Biochemist: The target is an LpdD-like chaperone-like domain-containing protein from Paenibacillaceae, and the starting design is a 75-residue minibinder.

Target: MGTFDDLELKAIRLGLDHLIVITGGAAHVGAASTSFPAANGAIETYTAAVPGHKEHLLTDGLADQISRQLGVTAVVVMGIHYDGLKPEEIEEISRRTERMVDSYIAEIKSANG

Starting design: DAELERAAAELDRMQQEALAFLKSEYKEKGKTKKEVMKKYKKLAKKLKKIAKKSPKMARLFRRFAFIFLVWYESQ

Predicted structure:
């Protein structure tokens, strides 16, 4: 045990922008974050969190990363739920979602090049 | 840059030590969940200030918070 092979990233293109949905386990929506380049050049992020869920702590940074790297609006929706996790397993889930987003960004950059 | 990478590595080390400490307070020393949450809040405040130095470090802090809070709620 320790593999989270059912963690999945699905992407929908909305013109230039990206909608990313990350799910795993008994998935229910826990948070959604929208990031975009503001007029001043900074990335702004707005997050809606479902009470009792902690996914906003992940979606905030993931949306920021995608928007920062691709220069467009990105929405990340996440619903991840597994029972009985040790801290090490919770960390692995977090790292795996980051790797999934890294891979997605790399794919987009390669396709654009 | 090398300076930001060293700062990020140090923050990560501090956060791993904080998680181990908080887990031990609950699991080994028998503190209540309420007591552990109070200690978490104090540590998190300090770590969050350090993490403001860069987006990478802010992400490390949010990961730390995620790990603790998910674990805490499951206890």
């Amino acid at each position: 045990m320790g593999t989270f092979d059912d963690l999945e990233l699905k992407a929908i293109r909305l013109g230039l922008d990206h909608l990313i949905v990350i799910t795993g386990g008994a998935a229910h929506v826990g948070a959604a974050s929208t990031s975009f380049p503001a007029a001043n050049g900074a990335i702004e992020t707005y997050t809606a969190a479902v009470p009792g869920h902690k996914e906003h702590l992940l979606t905030d940074g993931l949306a920021d990363q995608i928007s920062r790297q691709l220069g467009v609006t990105a929405v990340v929706v996440m619903g991840i739920h597994y029972d009985g996790l040790k801290p090490e397993e919770i960390e692995e889930i977090s790292r795996r979602t980051e790797r999934m987003v890294d891979s997605y960004i790399a794919e987009i950059k390669s396709a654009n090049g | 840059d090398a300076e930001l990478e060293r700062a990020a590595a140090e923050l990560d080390r501090m956060q791993q030590e904080a998680l181990a400490f908080l887990k031990s307070e609950y699991k080994e020393k028998g503190k209540t969940k309420k007591e552990v949450m109070k200690k978490y809040k104090k540590l998190a405040k300090k770590l969050k200030k350090i993490a403001k130095k860069s987006p990478k470090m802010a992400r490390l802090f949010r990961r730390f918070a995620f790990i603790f809070l998910v674990w805490y709620e499951s206890q």

How does the binder sit?

Structural biologist: The structures and outcomes here are all predictions, untested by experiment. The binder mainly uses its third helix, laying Phe66, Ile67, Val70 and Trp71 across a surface formed by the target's Lys54, Leu57, Leu58, Pro87, Ile90 and Glu91. From the binder's first helix, Gln16 makes a hydrogen bond to that glutamate.

Biochemist: In the third helix, Leu69 rests against the target's Lys54. What does Leu69 to Phe do?

Structural biologist: It is predicted to destabilize the complex, so leucine stays. The mutant has no reliable pose, but a rigid ring may fit less well along the lysine's hydrocarbon stem.

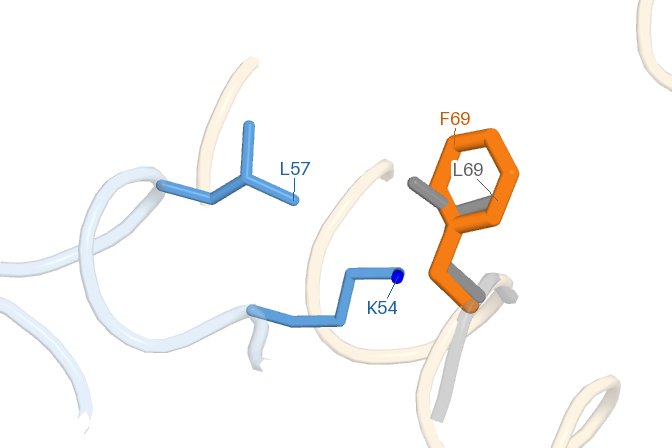
Leu69 to Phe, with the old side chain in gray, the new one in orange, and target residues Lys54 and Leu57 in blue. Dashes in these pictures mark polar contacts in a single prediction; the description keeps to bonds found in a majority of the models.

Biochemist: Asp12, in the first helix, just grazes the target's Arg95. What about Asp12 to Tyr?

Structural biologist: Predicted stability is about the same, and the substitution is not kept. Tyrosine lies against the target's Glu91 and hydrogen-bonds to it, while the binder's Arg62 and Arg63 lose their packing with target Asp60 and Arg95, respectively. The gains and losses may cancel.

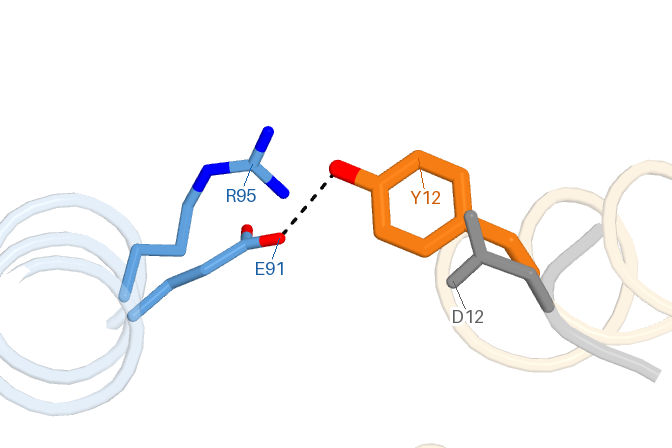
Asp12 to Tyr, with target residues Glu91 and Arg95.

Biochemist: Arg63, in the third helix, touches the target's Ser94 and Arg95, with a hydrogen bond to the serine and a salt bridge to Glu98. How does Arg63 to Gln fare?

Structural biologist: This mutant is expected to destabilize the complex and is set aside. Its placement is uncertain, but a shorter, neutral side chain cannot form the salt bridge, which probably outweighs any relief from repulsion by Arg95.

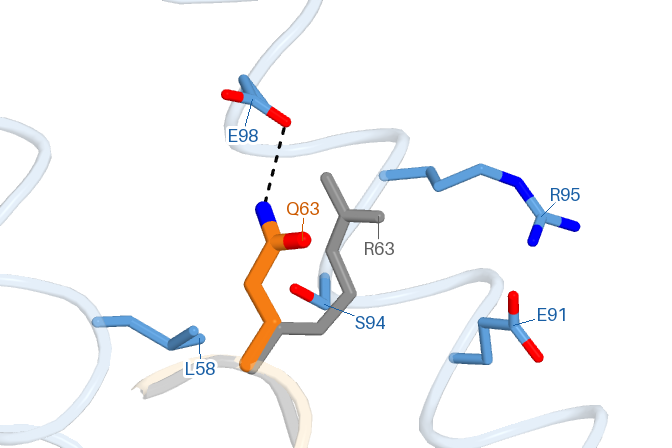
Arg63 to Gln, with target residues including Ser94, Arg95 and Glu98.

Biochemist: And reversing the charge among those same neighbours, with Arg63 to Glu?

Structural biologist: The prediction is a large destabilization, so arginine remains. No dependable pose emerges. Glutamate could in principle pair with the target's Arg95, but I suspect that facing its acidic Glu98 and Glu91 costs more.

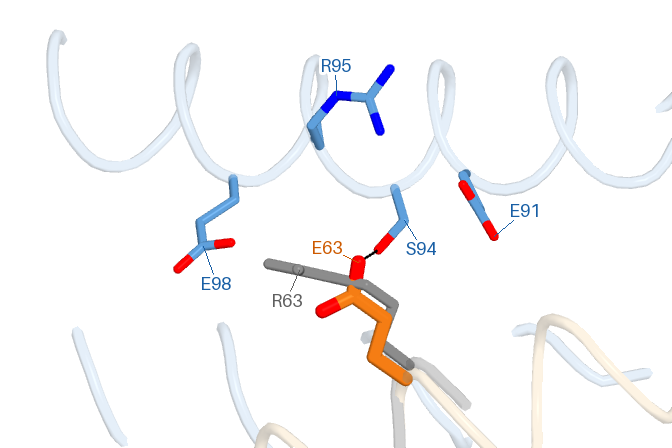
Arg63 to Glu, with target residues Glu91, Ser94, Arg95 and Glu98.

Biochemist: Back at the binder's contact with target Lys54, what happens with Leu69 to Ala?

Structural biologist: It is predicted to destabilize the complex greatly and is dropped. The new contacts are unclear, though a methyl group is probably too short to cover the lysine as leucine does.

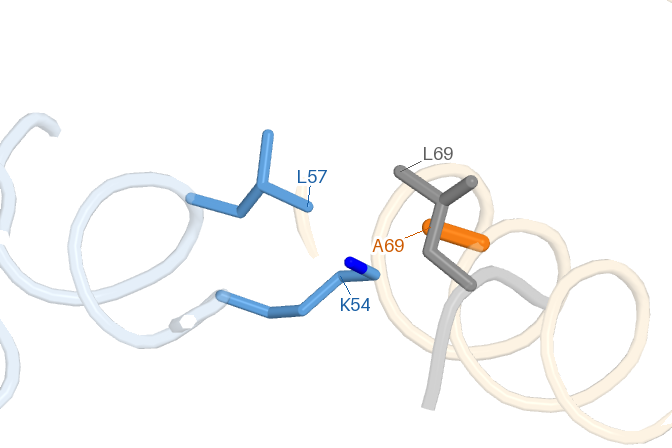
Leu69 to Ala, with target residues Lys54 and Leu57.

Biochemist: What about Leu69 to Gly, beside the same lysine?

Structural biologist: Strong destabilization is predicted here too, and the starting design stands. There is no trustworthy pose, but glycine removes the side chain and may loosen the helix. With phenylalanine and alanine also losing, leucine's size and shape seem to matter.

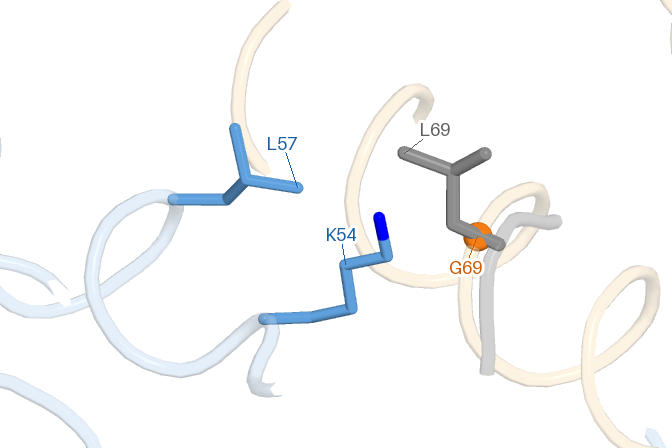
Leu69 to Gly, with target residues Lys54 and Leu57.

Biochemist: A turn further along the binder, Glu73 only brushes the target's Lys54. What does Glu73 to Asp do?

Structural biologist: It is predicted to stabilize the complex, making this the best design so far and the basis for what follows. Asp73 forms a salt bridge with Lys54. The charge is unchanged, so the shorter side chain presumably places its carboxylate better for the lysine's amino group.

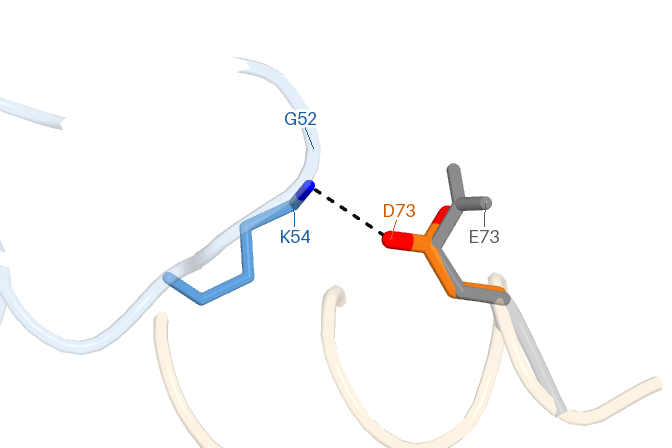
Glu73 to Asp, with target residues Gly52 and Lys54.

Biochemist: In that design, Arg63 still lies against the target's Ser94 and Arg95 and pairs with Glu98. How about Arg63 to Ala?

Structural biologist: The modelled complex is sharply destabilized, and arginine is retained. The mutant cannot be placed with confidence. Like glutamine and glutamate, alanine gives up the salt bridge, and it probably loses the packing of arginine's long stem as well.

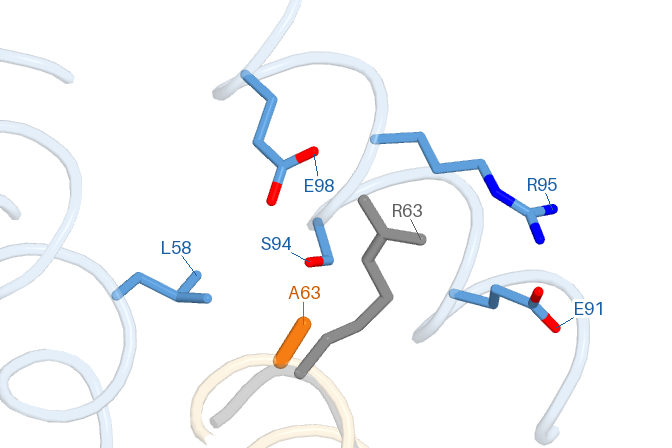
Arg63 to Ala, with target residues including Ser94, Arg95 and Glu98.

Biochemist: Val70, in the third helix, nestles against the target's Lys54 and Ile90. What comes of Val70 to Leu?

Structural biologist: It is predicted to destabilize the complex severely, so valine stays. Without a reliable pose I can only infer that the space is too tight for leucine. Even a chemically mild substitution can disturb a close fit.

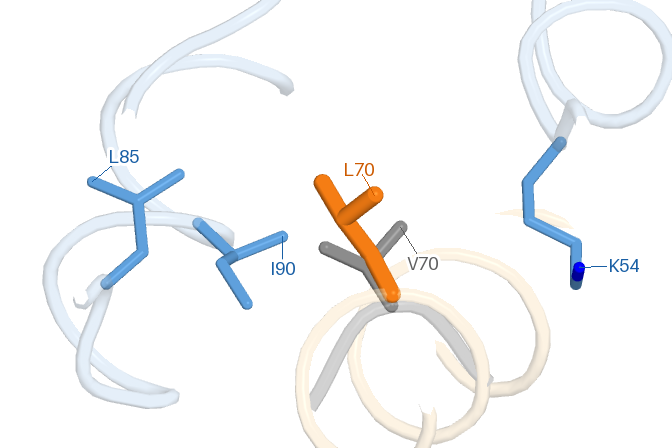
Val70 to Leu, with target residues Lys54, Leu85 and Ile90.

Biochemist: Nearby, the binder's Ile67 contacts the target's Pro87, Ile90 and Glu91. What about Ile67 to Arg?

Structural biologist: A large destabilization is expected, and the mutant is discarded. Its contacts are unresolved. Although Glu91 offers a possible partner, arginine would probably put a long, charged side chain where Pro87 and Ile90 favor a compact, nonpolar one.

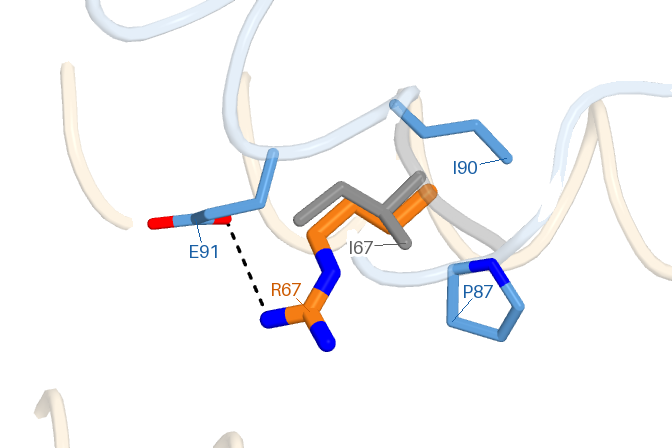
Ile67 to Arg, with target residues Pro87, Ile90 and Glu91.

Biochemist: And the opposite charge on that patch, Ile67 to Asp?

Structural biologist: That is also predicted to destabilize the complex greatly, leaving isoleucine in place. The pose is again uncertain. Since both charges fare badly, lost hydrophobic packing is the likely common cause, and aspartate may also repel the target's Glu91.

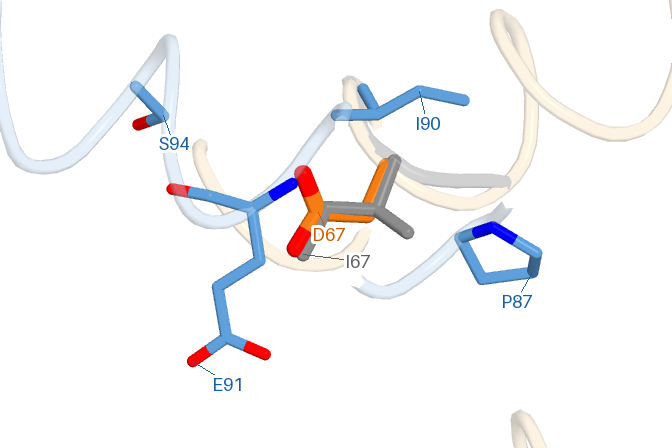
Ile67 to Asp, laid onto the earlier design's pose, with target residues Pro87, Ile90, Glu91 and Ser94.

Biochemist: In the best design so far, Arg62 of the third helix only skims the target's Leu57, Asp60 and Gly61. What does Arg62 to Gly do?

Structural biologist: It is predicted to stabilize the complex substantially and is carried forward with Asp73. Gly62 itself makes only faint contact with the target's Leu57 and Leu58. Elsewhere, the binder's Arg59 gains packing against target Gln65, while its Phe66 loses packing against Leu57. Removing a bulky side chain may let the helix settle differently, though these contacts hardly explain so large a gain.

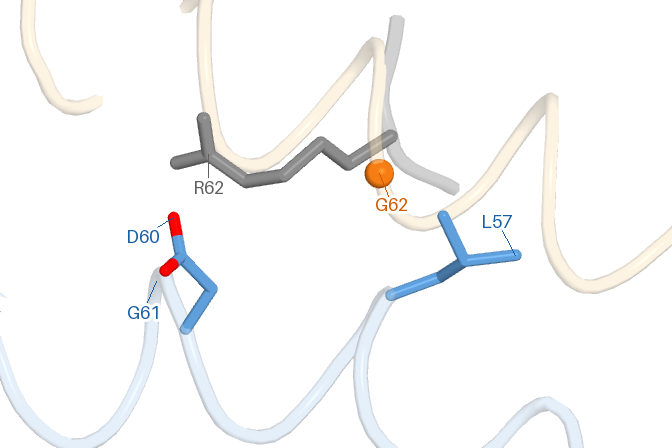
Arg62 to Gly, with target residues Leu57, Asp60 and Gly61.

Biochemist: Ala65, on the same helix, leans on the target's Leu57. How does Ala65 to Gln compare?

Structural biologist: It leaves predicted stability essentially unchanged and is not adopted. Glutamine keeps the Leu57 contact, and a salt bridge appears between the binder's Asp12 and the target's Arg95. There seems to be room for a longer side chain, without any clear benefit.

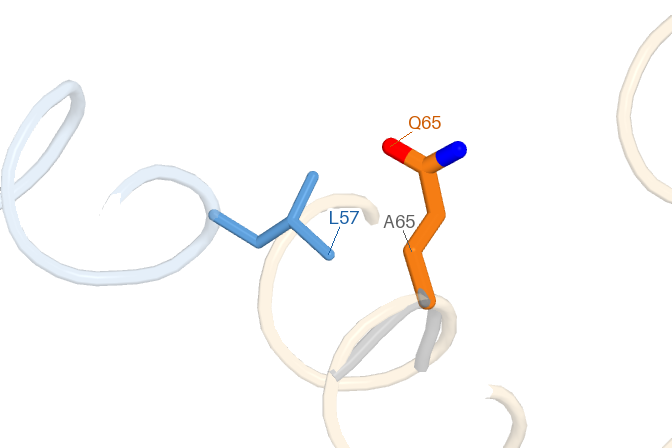
Ala65 to Gln, with target residue Leu57.

Biochemist: Tyr72, near the end of that helix, has no consistent contact with the target. What about Tyr72 to His?

Structural biologist: The complex is predicted to be about as stable as before, so tyrosine stays. Histidine finds no lasting partner on the target either, which probably explains the indifference.

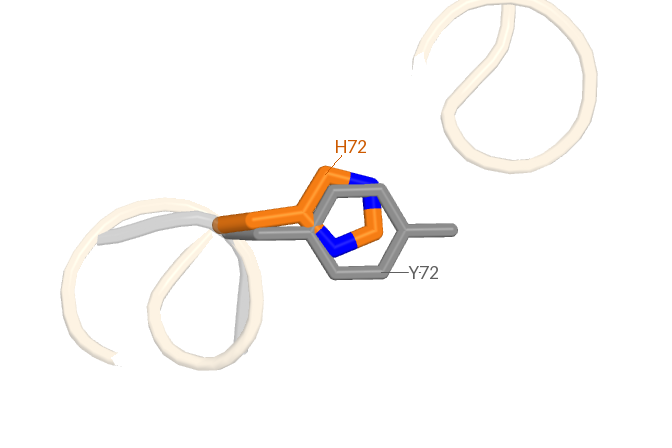
Tyr72 to His, with no target residue close enough to be drawn.

Biochemist: In the first helix, Lys23 lightly touches the target's Pro87. What happens with Lys23 to Val?

Structural biologist: This substitution is predicted to stabilize the complex and joins the best design so far. Valine also only grazes Pro87, while the binder's Arg63 gains packing against the target's Glu98. The local contacts do not explain the improvement, which may come indirectly from how the helices sit.

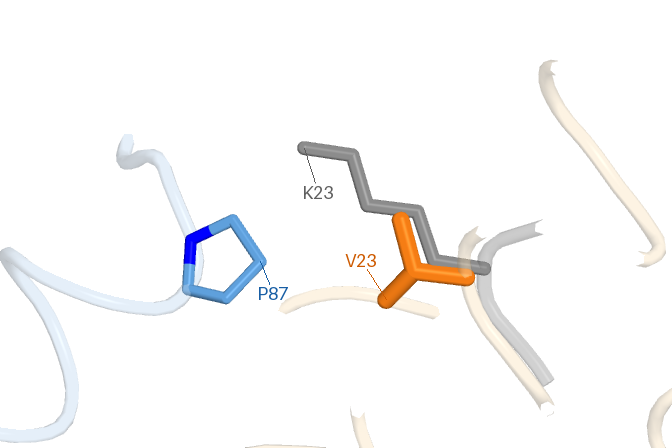
Lys23 to Val, with target residue Pro87.

Biochemist: The binder's Asp12 has only a glancing contact with target Arg95 in this design. What does Asp12 to Glu do?

Structural biologist: Predicted stability hardly moves, and aspartate is kept. Glu12 forms a salt bridge with Arg95 but also approaches the target's negatively charged Glu91, and the binder's Arg63 loses its packing against target Glu98. These effects plausibly offset one another.

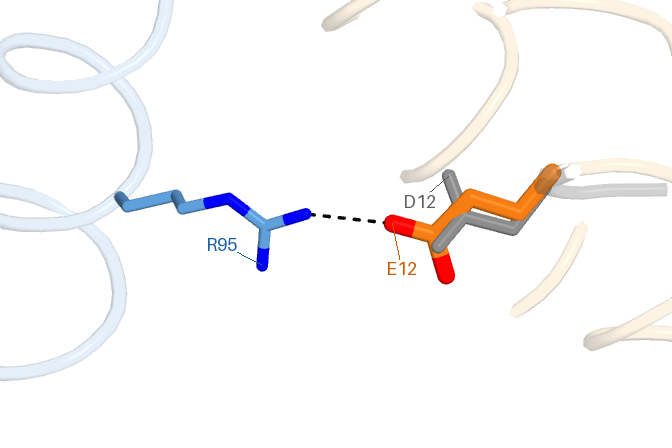
Asp12 to Glu, with target residue Arg95.

Biochemist: Which design is best overall?

Structural biologist: The one combining Glu73 to Asp, Arg62 to Gly and Lys23 to Val. Together they are predicted to stabilize the complex greatly relative to the start, and the interface is modelled with confidence.

Final design: DAELERAAAELDRMQQEALAFLVSEYKEKGKTKKEVMKKYKKLAKKLKKIAKKSPKMARLFGRFAFIFLVWYDSQ

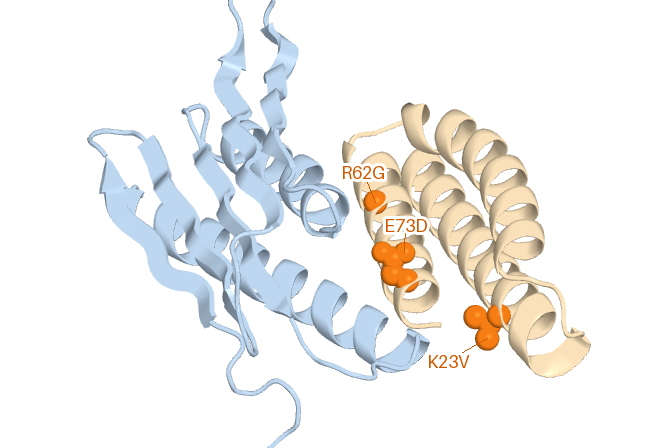
The whole final complex, with the target in pale blue, the binder in pale orange, and side chains that differ from the start as orange spheres.

Biochemist: So what does this target want from a binder?

Structural biologist: The predictions favor a helix with a closely fitted nonpolar face: Ile67 against the target's Pro87 and Ile90, Leu69 along its Lys54, and a compact Val70 against Lys54 and Ile90. The binder's Phe66 and Trp71 extend that face, its Gln16 hydrogen-bonds to target Glu91, and its Pro55 and Arg59 reach target Arg68 and Gln65, although no substitution tests those positions.

Around that face, they favor two well-placed charges, Arg63 for the target's Glu98 and the short Asp73 for its Lys54. Glycine is preferred to arginine at binder position 62, and valine to lysine at 23, for less certain reasons. Binder positions 12, 65 and 72 tolerate the substitutions tried, and an extra hydrogen bond or salt bridge need not help. The predictions argue against charge at 67, extra bulk at 70, a tiny side chain or phenylalanine at 69, and giving up the arginine at 63.